# Designing a minibinder against the helix and strands of a DUF874 family protein

## The surface under the binder

The target is a DUF874 family protein from Helicobacter pylori, possibly one domain of it. The binder, a minibinder of 92 residues, covers a surface built from two elements of the target. One is a long helix, which offers I80, I87 and I94 among polar and charged residues such as Q83, R84, K91 and E98. The other is a set of strands, where I110, A113, I115, I123, I125 and V127 form a largely nonpolar floor and K111, K112 and R114 add positive charge. Helix 1 of the binder runs along both elements, while a loop and helix 2 reach the strands.

Structures and outcomes alike are computed, not measured: the verdicts of better and worse rest on how predicted interfaces scored.

Target sequence: EANKSGIELEQERQKTEQERQKTNKSEIELEQERQKTNKSGIELANSQIKAEQERQKTEQEKQKANKSAIELEQQKQKTINTQRDLIKEQKDFIKETEQNCQEKHGQLFIKKARIKTGITTGIAIEVEAEC

Starting binder sequence: GKKHYKAPLDIPNEIFEILIYNLRKMKASGSGDIDDLKESLKALKKIKKQVKKNKKEFEDEEDYDEEILEEFEELIEMIDEAIEIAKEIINQ

Backbone model:
């Protein structure tokens, strides 16, 4: 027919349109995949920020623990110094008591020798003597 | 790390030296208050038990120091000497 050329031309138009639709679909799919990749990159960045925030929190907790350990050691030193002073007083008391008793030509009797423990004073000796 | 291995040295050996000195004088004179001494013996045994516990904790750490271990042992020996003298006075 005279329209056989027209039928073939219309078939070529349909084929071209189908290929154009496939190309458009492929372009949409590529853009959707780029959006997925961008979203995954944002999620990774957010995860890295969260991980860094947790690292900073852990470091702050470590510094707080270190400060508490230093304060405990300072209190321990204060207790040791107090106990050293008490020991010196006890040594001086014993010496003075022995010396005074000897000067009187008496005999020293130790009546009590007791260990005492206290929360704030630590360990001390309590001595009771007679001449 | 932890430096509490010096914790047995928070109880200075000098306090036990003073105690031992006075216990020996008490024994020589025969003059001690036995009920008071029984209470002191209980306290000494409690202190010894705590020192032994601290020593074991120190021994269980990888980086133990032999000089500190000797200090633990010296402290325990002094506590044992005090305990022995107290028992002798109680039983005389």
């Amino acid at each position: 027919e005279a329209n056989k050329s027209g039928i073939e031309l219309e078939q070529e138009r349909q084929k071209t349109e189908q290929e154009r639709q496939k190309t458009n679909k492929s372009e949409i799919e590529l853009e959707q995949e780029r959006q997925k990749t961008n979203k995954s990159g944002i999620e990774l960045a957010n995860s890295q920020i969260k991980a860094e925030q947790e690292r900073q929190k852990t470091e702050q907790e470590k510094q707080k623990a270190n400060k508490s350990a230093i304060e405990l050691e300072q209190q321990k030193q204060k207790t040791i110094n107090t106990q050293r002073d008490l020991i010196k007083e006890q040594k001086d008391f014993i010496k003075e008591t022995e010396q005074n008793c000897q000067e009187k030509h008496g005999q020293l009797f130790i009546k009590k020798a007791r260990i005492k423990t206290g929360i704030t004073t630590g360990i001390a000796i309590e001595v009771e003597a007679e001449c | 790390g932890k430096k509490h291995y010096k914790a047995p040295l928070d109880i200075p050996n000098e306090i036990f030296e003073i105690l031992i000195y006075n216990l020996r004088k008490m024994k020589a004179s025969g003059s001690g208050d036995i009920d008071d001494l029984k209470e002191s013996l209980k306290a000494l045994k409690k202190i010894k038990k705590q020192v032994k516990k601290n020593k074991k904790e120190f021994e269980d750490e990888e980086d133990y120091d032999e000089e500190i271990l000797e200090e633990f042992e010296e402290l325990i020996e002094m506590i044992d000497e005090a305990i022995e003298i107290a028992k002798e006075i109680i039983n005389q």

This starting design was the first template. Each variant below was compared with the template of the moment.

## The loop and the end of helix 1

The first variant combined Y21K, G32E and D33W. In the template, Y21 on helix 1 made a hydrogen bond to the target's E98 and packed against it. In the loop, G32 came only marginally near I110 and K111, while D33 paired backbone to backbone with K111 and lay against K112. Summary for Y21K/G32E/D33W: a predicted setback, and the template stayed as it was. The model gave no reliable placement for the new side chains, so their contacts cannot be described. One plausible factor is that D33W removed a negative charge from beside K112, but the three changes were never separated.

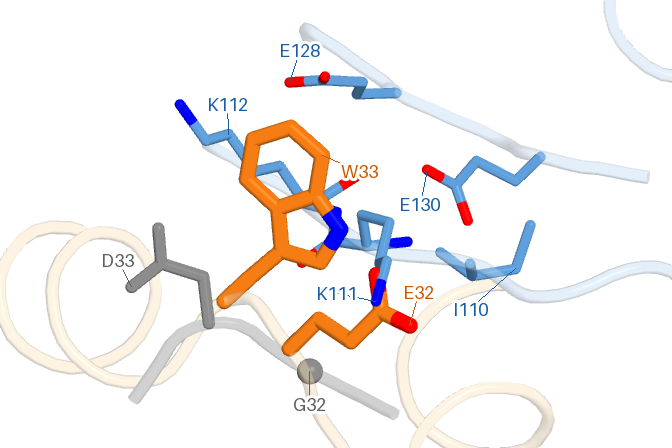
Close-up of G32E and D33W laid onto the template's pose, with the old side chains in gray, the new ones in orange and target residues including I110, K111 and K112 in blue. Only one of the repeated predictions is pictured each time, with dashes for its possible hydrogen bonds; a bond that most other predictions lack is treated as absent in the text.

## Early helix 1 against I123

The next variant carried one change, I11R. I11 sits near the start of helix 1, and in the template it packed on the target's I123. There is reason to expect that I11R makes binding to the target weaker, according to the prediction, so the template was kept. The pose was too uncertain to show where R11 would go. The likely reason is polarity: arginine brings a charge to a spot where a nonpolar side chain had met a nonpolar isoleucine.

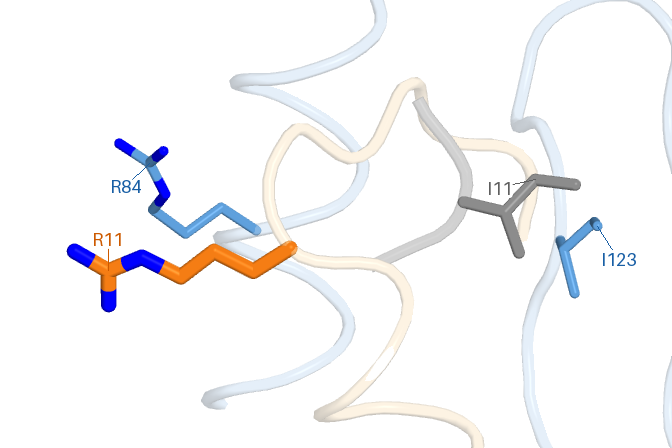
Close-up of I11R laid onto the template's pose, with the target's R84 and I123.

## Helix 2 beside R114

D36A changed a residue near the start of helix 2. D36 formed a salt bridge with the target's R114 and also packed on K112. What D36A produces, where the target is concerned, is weaker predicted binding, and the template did not change. No trustworthy contacts were available for A36. Alanine is small and uncharged, so it cannot replace the salt bridge, and that loss probably explains the decline.

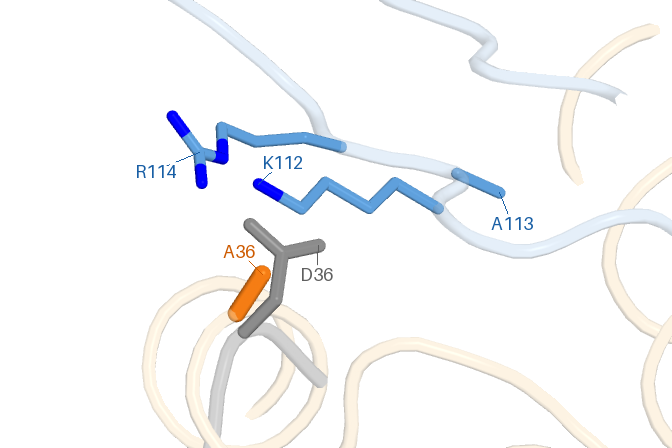
Close-up of D36A laid onto the template's pose, with the target's K112, A113 and R114.

## The middle of helix 1

F16L replaced an aromatic side chain with a smaller aliphatic one. In the template, F16 packed on I115, a strand residue of the target. Predicted affinity for F16L: a decline from the running best, which therefore remained the template. The modelled interface was not firm enough to assign contacts to L16. Both side chains are nonpolar, so the difference may lie in size, with leucine filling less of the space beside I115.

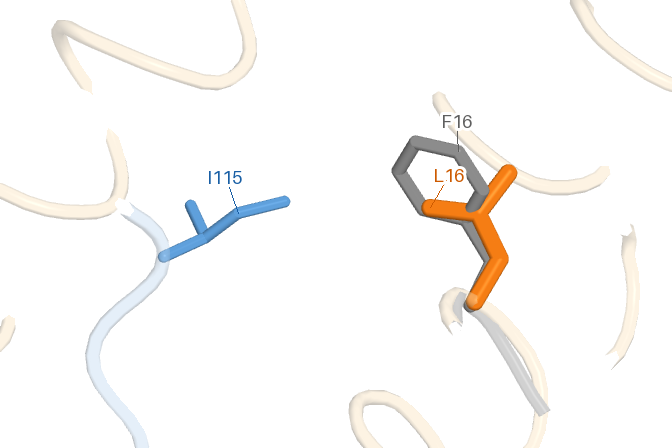
Close-up of F16L, with the target's I115.

Another variant joined H4L, P8Q and I18F, all on helix 1. Neither H4 nor P8 had a steady contact with the target. I18 packed on K91 of the target helix and I125 of the strands. Summary for H4L/P8Q/I18F: a large predicted improvement, and this variant became the new template.

In its model, L4 packed on K76 and I80, and Q8 packed on I80. F18 kept its neighbors K91 and I125 and added I87, Q90, I94 and V127. Elsewhere, I11 moved from I123 to Q83 and R84, P12 lost I87, and D36 no longer packed on R114 but kept its salt bridge. The larger aromatic ring of F18 probably buries more nonpolar surface between helix and strands, though the gain belongs to the three changes together.

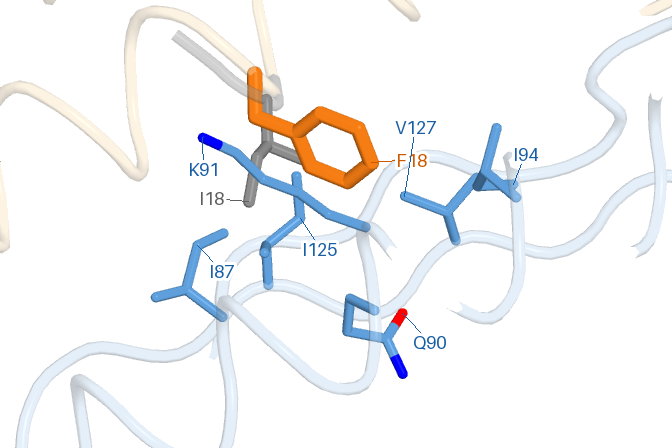
Close-up of I18F, with the target's I87, Q90, K91, I94, I125 and V127.

## Both ends of helix 1, and helix 2

I11M, S29D and D36S were then made together. In the new template, I11 packed on Q83 and R84, S29 near the end of helix 1 came only loosely near F109, and D36 held its salt bridge with R114 while packing on K112. There is reason to expect that I11M/S29D/D36S makes binding much weaker, by the same computed standard, and the template was retained. The variant's contacts could not be read with confidence. Serine has no charge to offer R114, so D36S may have contributed, but the trial does not isolate it.

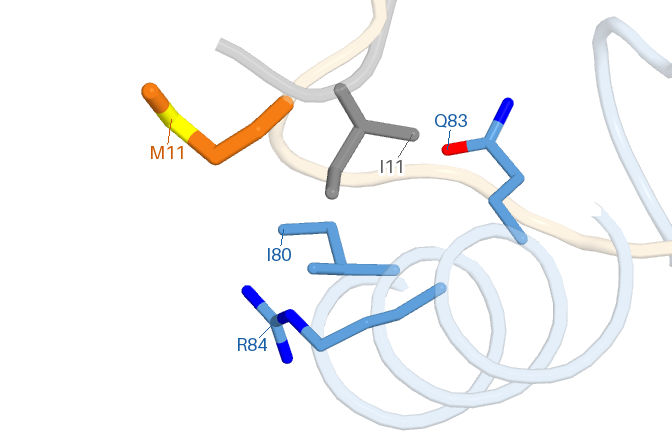
Close-up of I11M laid onto the template's pose, with the target's I80, Q83 and R84.

S40D was tried alone. S40, on helix 2, used its side chain to hydrogen bond to the backbone of the target's A113. What S40D produces, where the target is concerned, is weaker predicted binding, so the template carried on unchanged. D40 did gain a salt bridge with R114, packed on R114 and I115, and hydrogen bonded to the backbone of I115 instead of A113. Meanwhile L4 lost K76, Q8 lost I80, and I11 exchanged Q83 for I123. P12 picked up Q83 and R84. The contacts do not settle why the variant fell behind; a new salt bridge was evidently not enough.

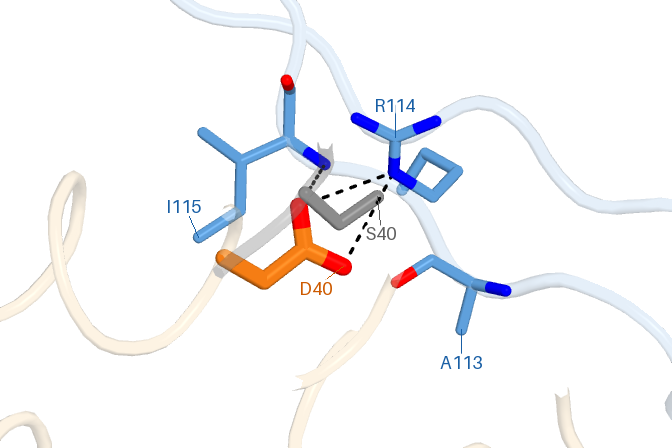
Close-up of S40D, with the target's A113, R114 and I115.

K25R, S31T and D36E came as a set, each replacing a residue with a chemically similar one. K25 on helix 1 made a salt bridge with E98, S31 in the loop packed on F109 and hydrogen bonded to the backbone of I110, and D36 paired with R114 and packed on K112. Predicted affinity for K25R/S31T/D36E: a decline from the running best, which was kept. All three new residues preserved those contacts, and R25 also packed on I110. Away from them, L4 lost K76 and I11 left Q83 and R84 for I123, while D10 gained K76 and P12 gained I80. The contacts give no clear reason for the decline, and no single change can be blamed.

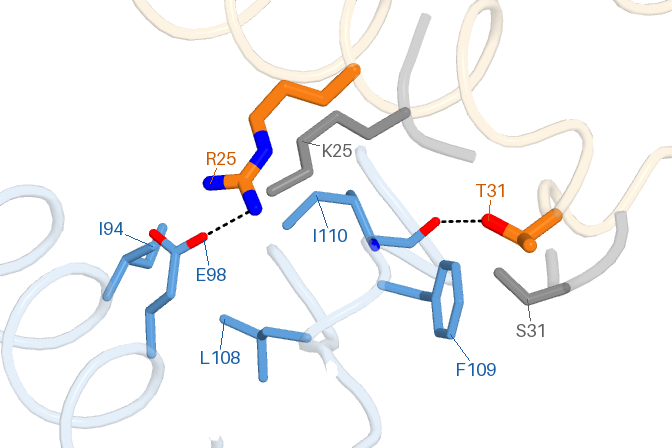
Close-up of K25R and S31T, with the target's I94, E98, L108, F109 and I110.

## The end of helix 1 over I110 and K112

M26W put a bulky aromatic residue late in helix 1. M26 packed on the target's I110 and K112. Summary for M26W: a large predicted setback, leaving the template in place. W26 had no dependable position in the model. Tryptophan is much larger than methionine, and a likely explanation is that this part of the interface has no room for it.

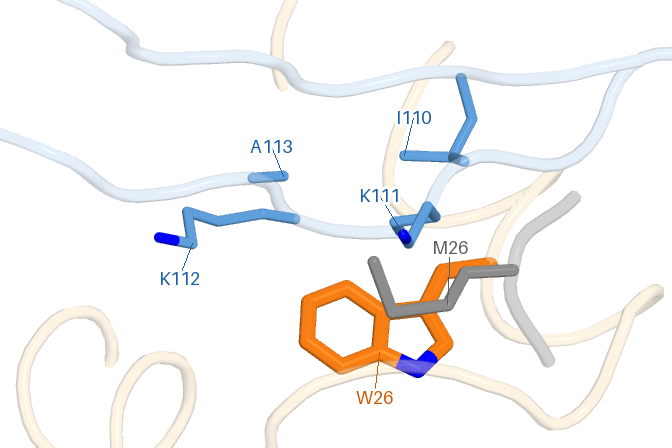
Close-up of M26W, with the target's I110, K111, K112 and A113.

E14H, N22D and M26V altered three places along the same helix. E14 made a salt bridge with K91 and packed on K91 and I87; N22 packed on I110 and V127; M26 packed on I110 and K112. There is reason to expect that E14H/N22D/M26V makes binding much weaker, as modelled, and the template was again kept. The new contacts could not be determined. E14H gives up the negative charge facing K91, and N22D places one near nonpolar residues; either could hurt, and the shared result cannot be divided between them and M26V.

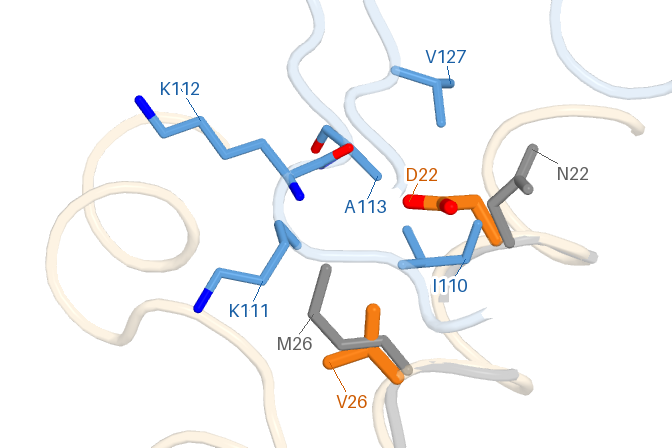
Close-up of N22D and M26V laid onto the template's pose, with the target's I110, K111, K112, A113 and V127.

## Position 12, between Q83 and I123

P12N was a single change. P12 lies early in helix 1 and had no steady contact with the target in the template. What P12N produces, where the target is concerned, is tighter predicted binding, a plain gain, and the variant became the new template. N12 hydrogen bonded to Q83 and packed on I123. Nearby, I15 gained Q83, F16 gained I123, and S40 added a hydrogen bond to the backbone of I115, while I47 lost I115. The probable advantage is polarity: asparagine's side chain can hydrogen bond with glutamine, which proline's cannot.

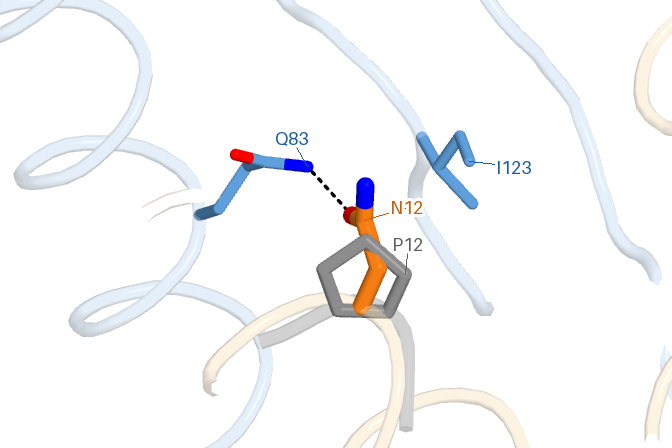
Close-up of P12N, with the target's Q83 and I123.

## Position 22 and its surroundings

N22L, S31T and S40D were combined on this template. N22 packed on V127, S31 packed on F109 and hydrogen bonded to the backbone of I110, and S40 hydrogen bonded to the backbones of A113 and I115. Predicted affinity for N22L/S31T/S40D: no real departure from the running best, so the template stayed. L22 packed on I110, A113 and V127, T31 kept the contacts of S31, and D40 exchanged its backbone hydrogen bonds for a salt bridge with R114 and packing on R114 and I115. I47 regained I115, but N12 lost I123, F18 lost V127 and L19 lost I115. Gains and losses may have offset one another.

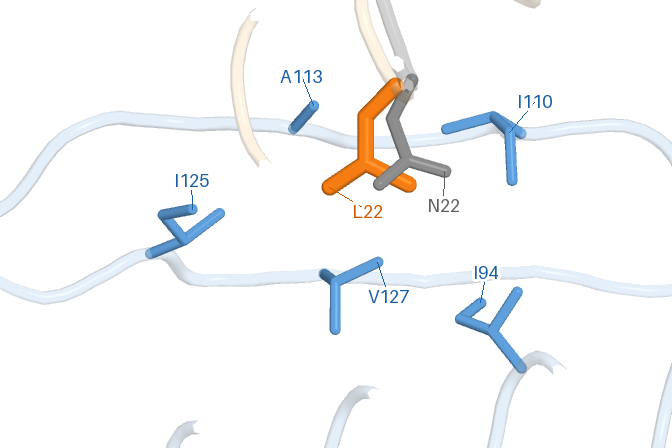
Close-up of N22L from the variant that also carried S31T and S40D, with the target's I94, I110, A113, I125 and V127.

N22L was also made alone, again replacing an asparagine that packed on V127. Summary for N22L: a neutral change in the prediction, and the template was not replaced. L22 packed on I94, I110, A113, I125 and V127, as might be expected of a larger nonpolar side chain. I47 gained I115 and S40 gained R114, whereas N12 lost I123, E14 lost I87 and F18 lost V127. Those losses may have cancelled the benefit.

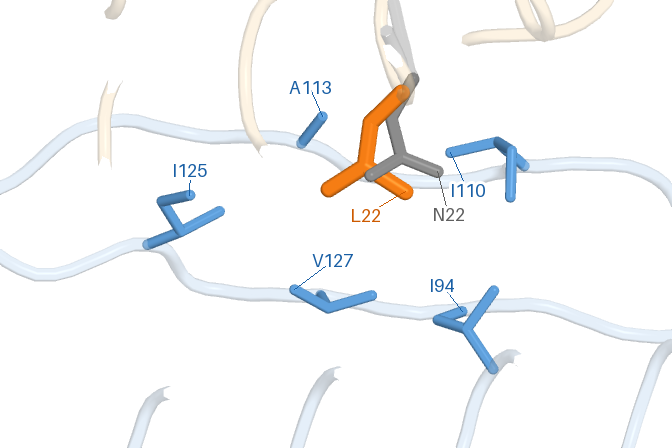
Close-up of N22L as a single change, with the target's I94, I110, A113, I125 and V127.

V51A trimmed a side chain on helix 2 that had no steady contact with the target. There is reason to expect that V51A makes binding neither stronger nor weaker, on the computed evidence, and the template was unchanged. A51 did not touch the target either, which fits the result.

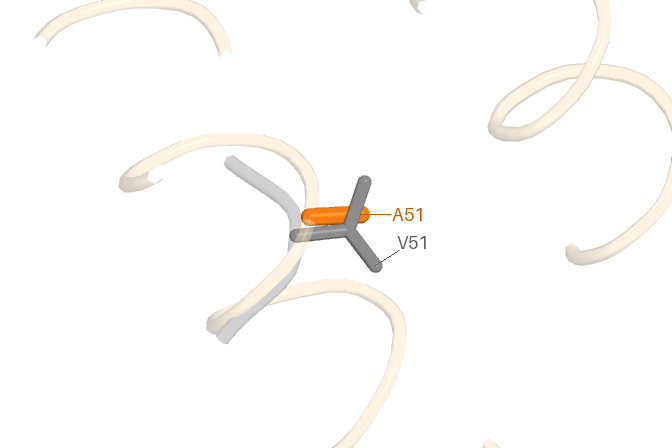
Close-up of V51A, where no target residue is near enough to be drawn.

N22Q kept a polar amide at position 22 but lengthened it; N22 had packed on V127. What N22Q produces, where the target is concerned, is essentially unaltered predicted binding, and the template remained. Q22 packed on I110 instead. I47 gained I115, while N12 lost I123, E14 lost I87 and Y21 lost its hydrogen bond to E98. As with leucine, local gains came with losses elsewhere.

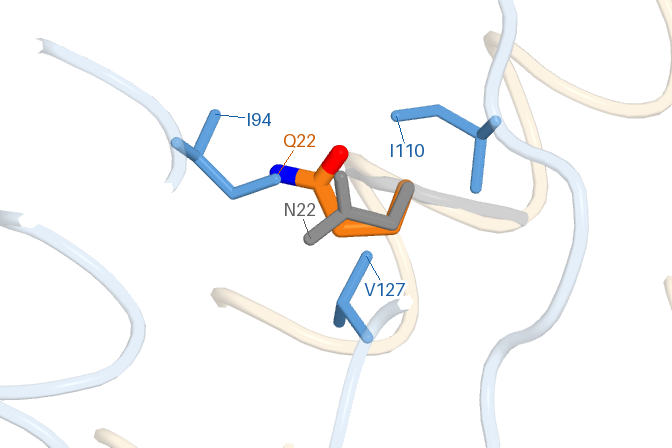
Close-up of N22Q, with the target's I94, I110 and V127.

N22L, S40D and K55M were made together. N22 packed on V127, S40 hydrogen bonded to the backbones of A113 and I115, and K55 on helix 2 had no steady contact. Predicted affinity for N22L/S40D/K55M: no clear departure from the running best, and the template was kept. L22 packed on I94, I110, A113 and V127, and D40 made its salt bridge with R114 while packing on R114 and I115. M55 stayed clear of the target. Q8 gained a hydrogen bond to Q83 and I47 gained I115, but N12 lost I123, F18 lost V127 and L19 lost I115, again a plausible balance.

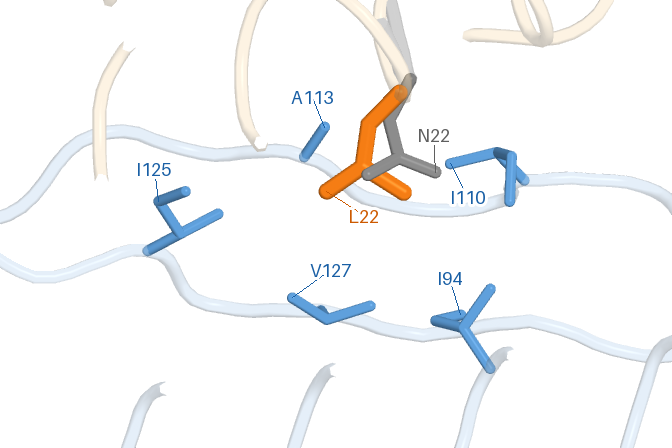
Close-up of N22L from the variant that also carried S40D and K55M, with the target's I94, I110, A113, I125 and V127.

## The complete interface

The best design overall was the P12N variant, which also carried H4L, P8Q and I18F. It was predicted to be far better than the starting design, with a confidently modelled interface.

Final binder sequence: GKKLYKAQLDINNEIFEFLIYNLRKMKASGSGDIDDLKESLKALKKIKKQVKKNKKEFEDEEDYDEEILEEFEELIEMIDEAIEIAKEIINQ

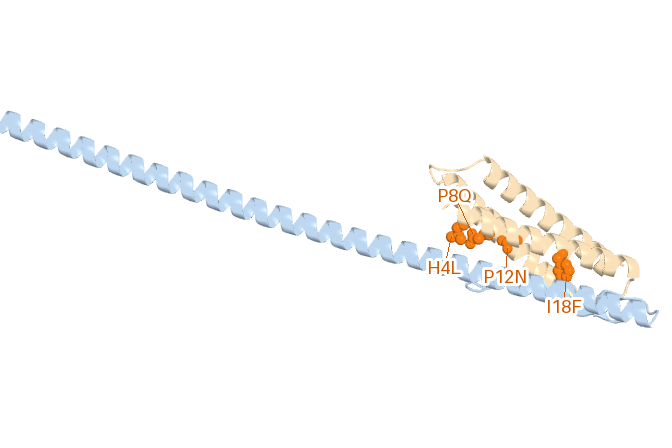
The whole final complex, with the target in pale blue, the binder in pale orange and the side chains that differ from the start shown as orange spheres.

## What this target wants from a binder

The predictions favor a nonpolar helix 1 lying between the target's helix and strands. Position 18 carries much of that contact, and a large aromatic residue suits it, although I18F was tested only alongside H4L and P8Q. Position 16 also favors phenylalanine over leucine. At position 11, isoleucine is the safer choice: arginine alone was predicted to be worse, and methionine appeared only in a poor combination. Position 12 rewards a small polar side chain that can reach Q83.

Charge matters at the edges. An acidic residue at position 36 suits R114: alanine alone was worse, while serine and glutamate were tried only in company, both in variants that declined. E14 facing K91 and K25 facing E98 make sensible pairs, though neither was tested by itself. Position 40 is less clear. S40D alone was worse on an earlier template, yet variants containing it were neutral later, so an added salt bridge should not be assumed to help.

Position 26 favors methionine. Tryptophan there was predicted to be far worse, and valine appeared only in a variant that also fell far behind. Position 22 tolerates leucine or glutamine without evident gain, and V51, away from the target, can be trimmed to alanine at no predicted cost. The things to avoid are charge against the nonpolar floor, excess bulk over I110 and K112, and loss of the acidic partner for R114. New contacts are best judged together with those they displace.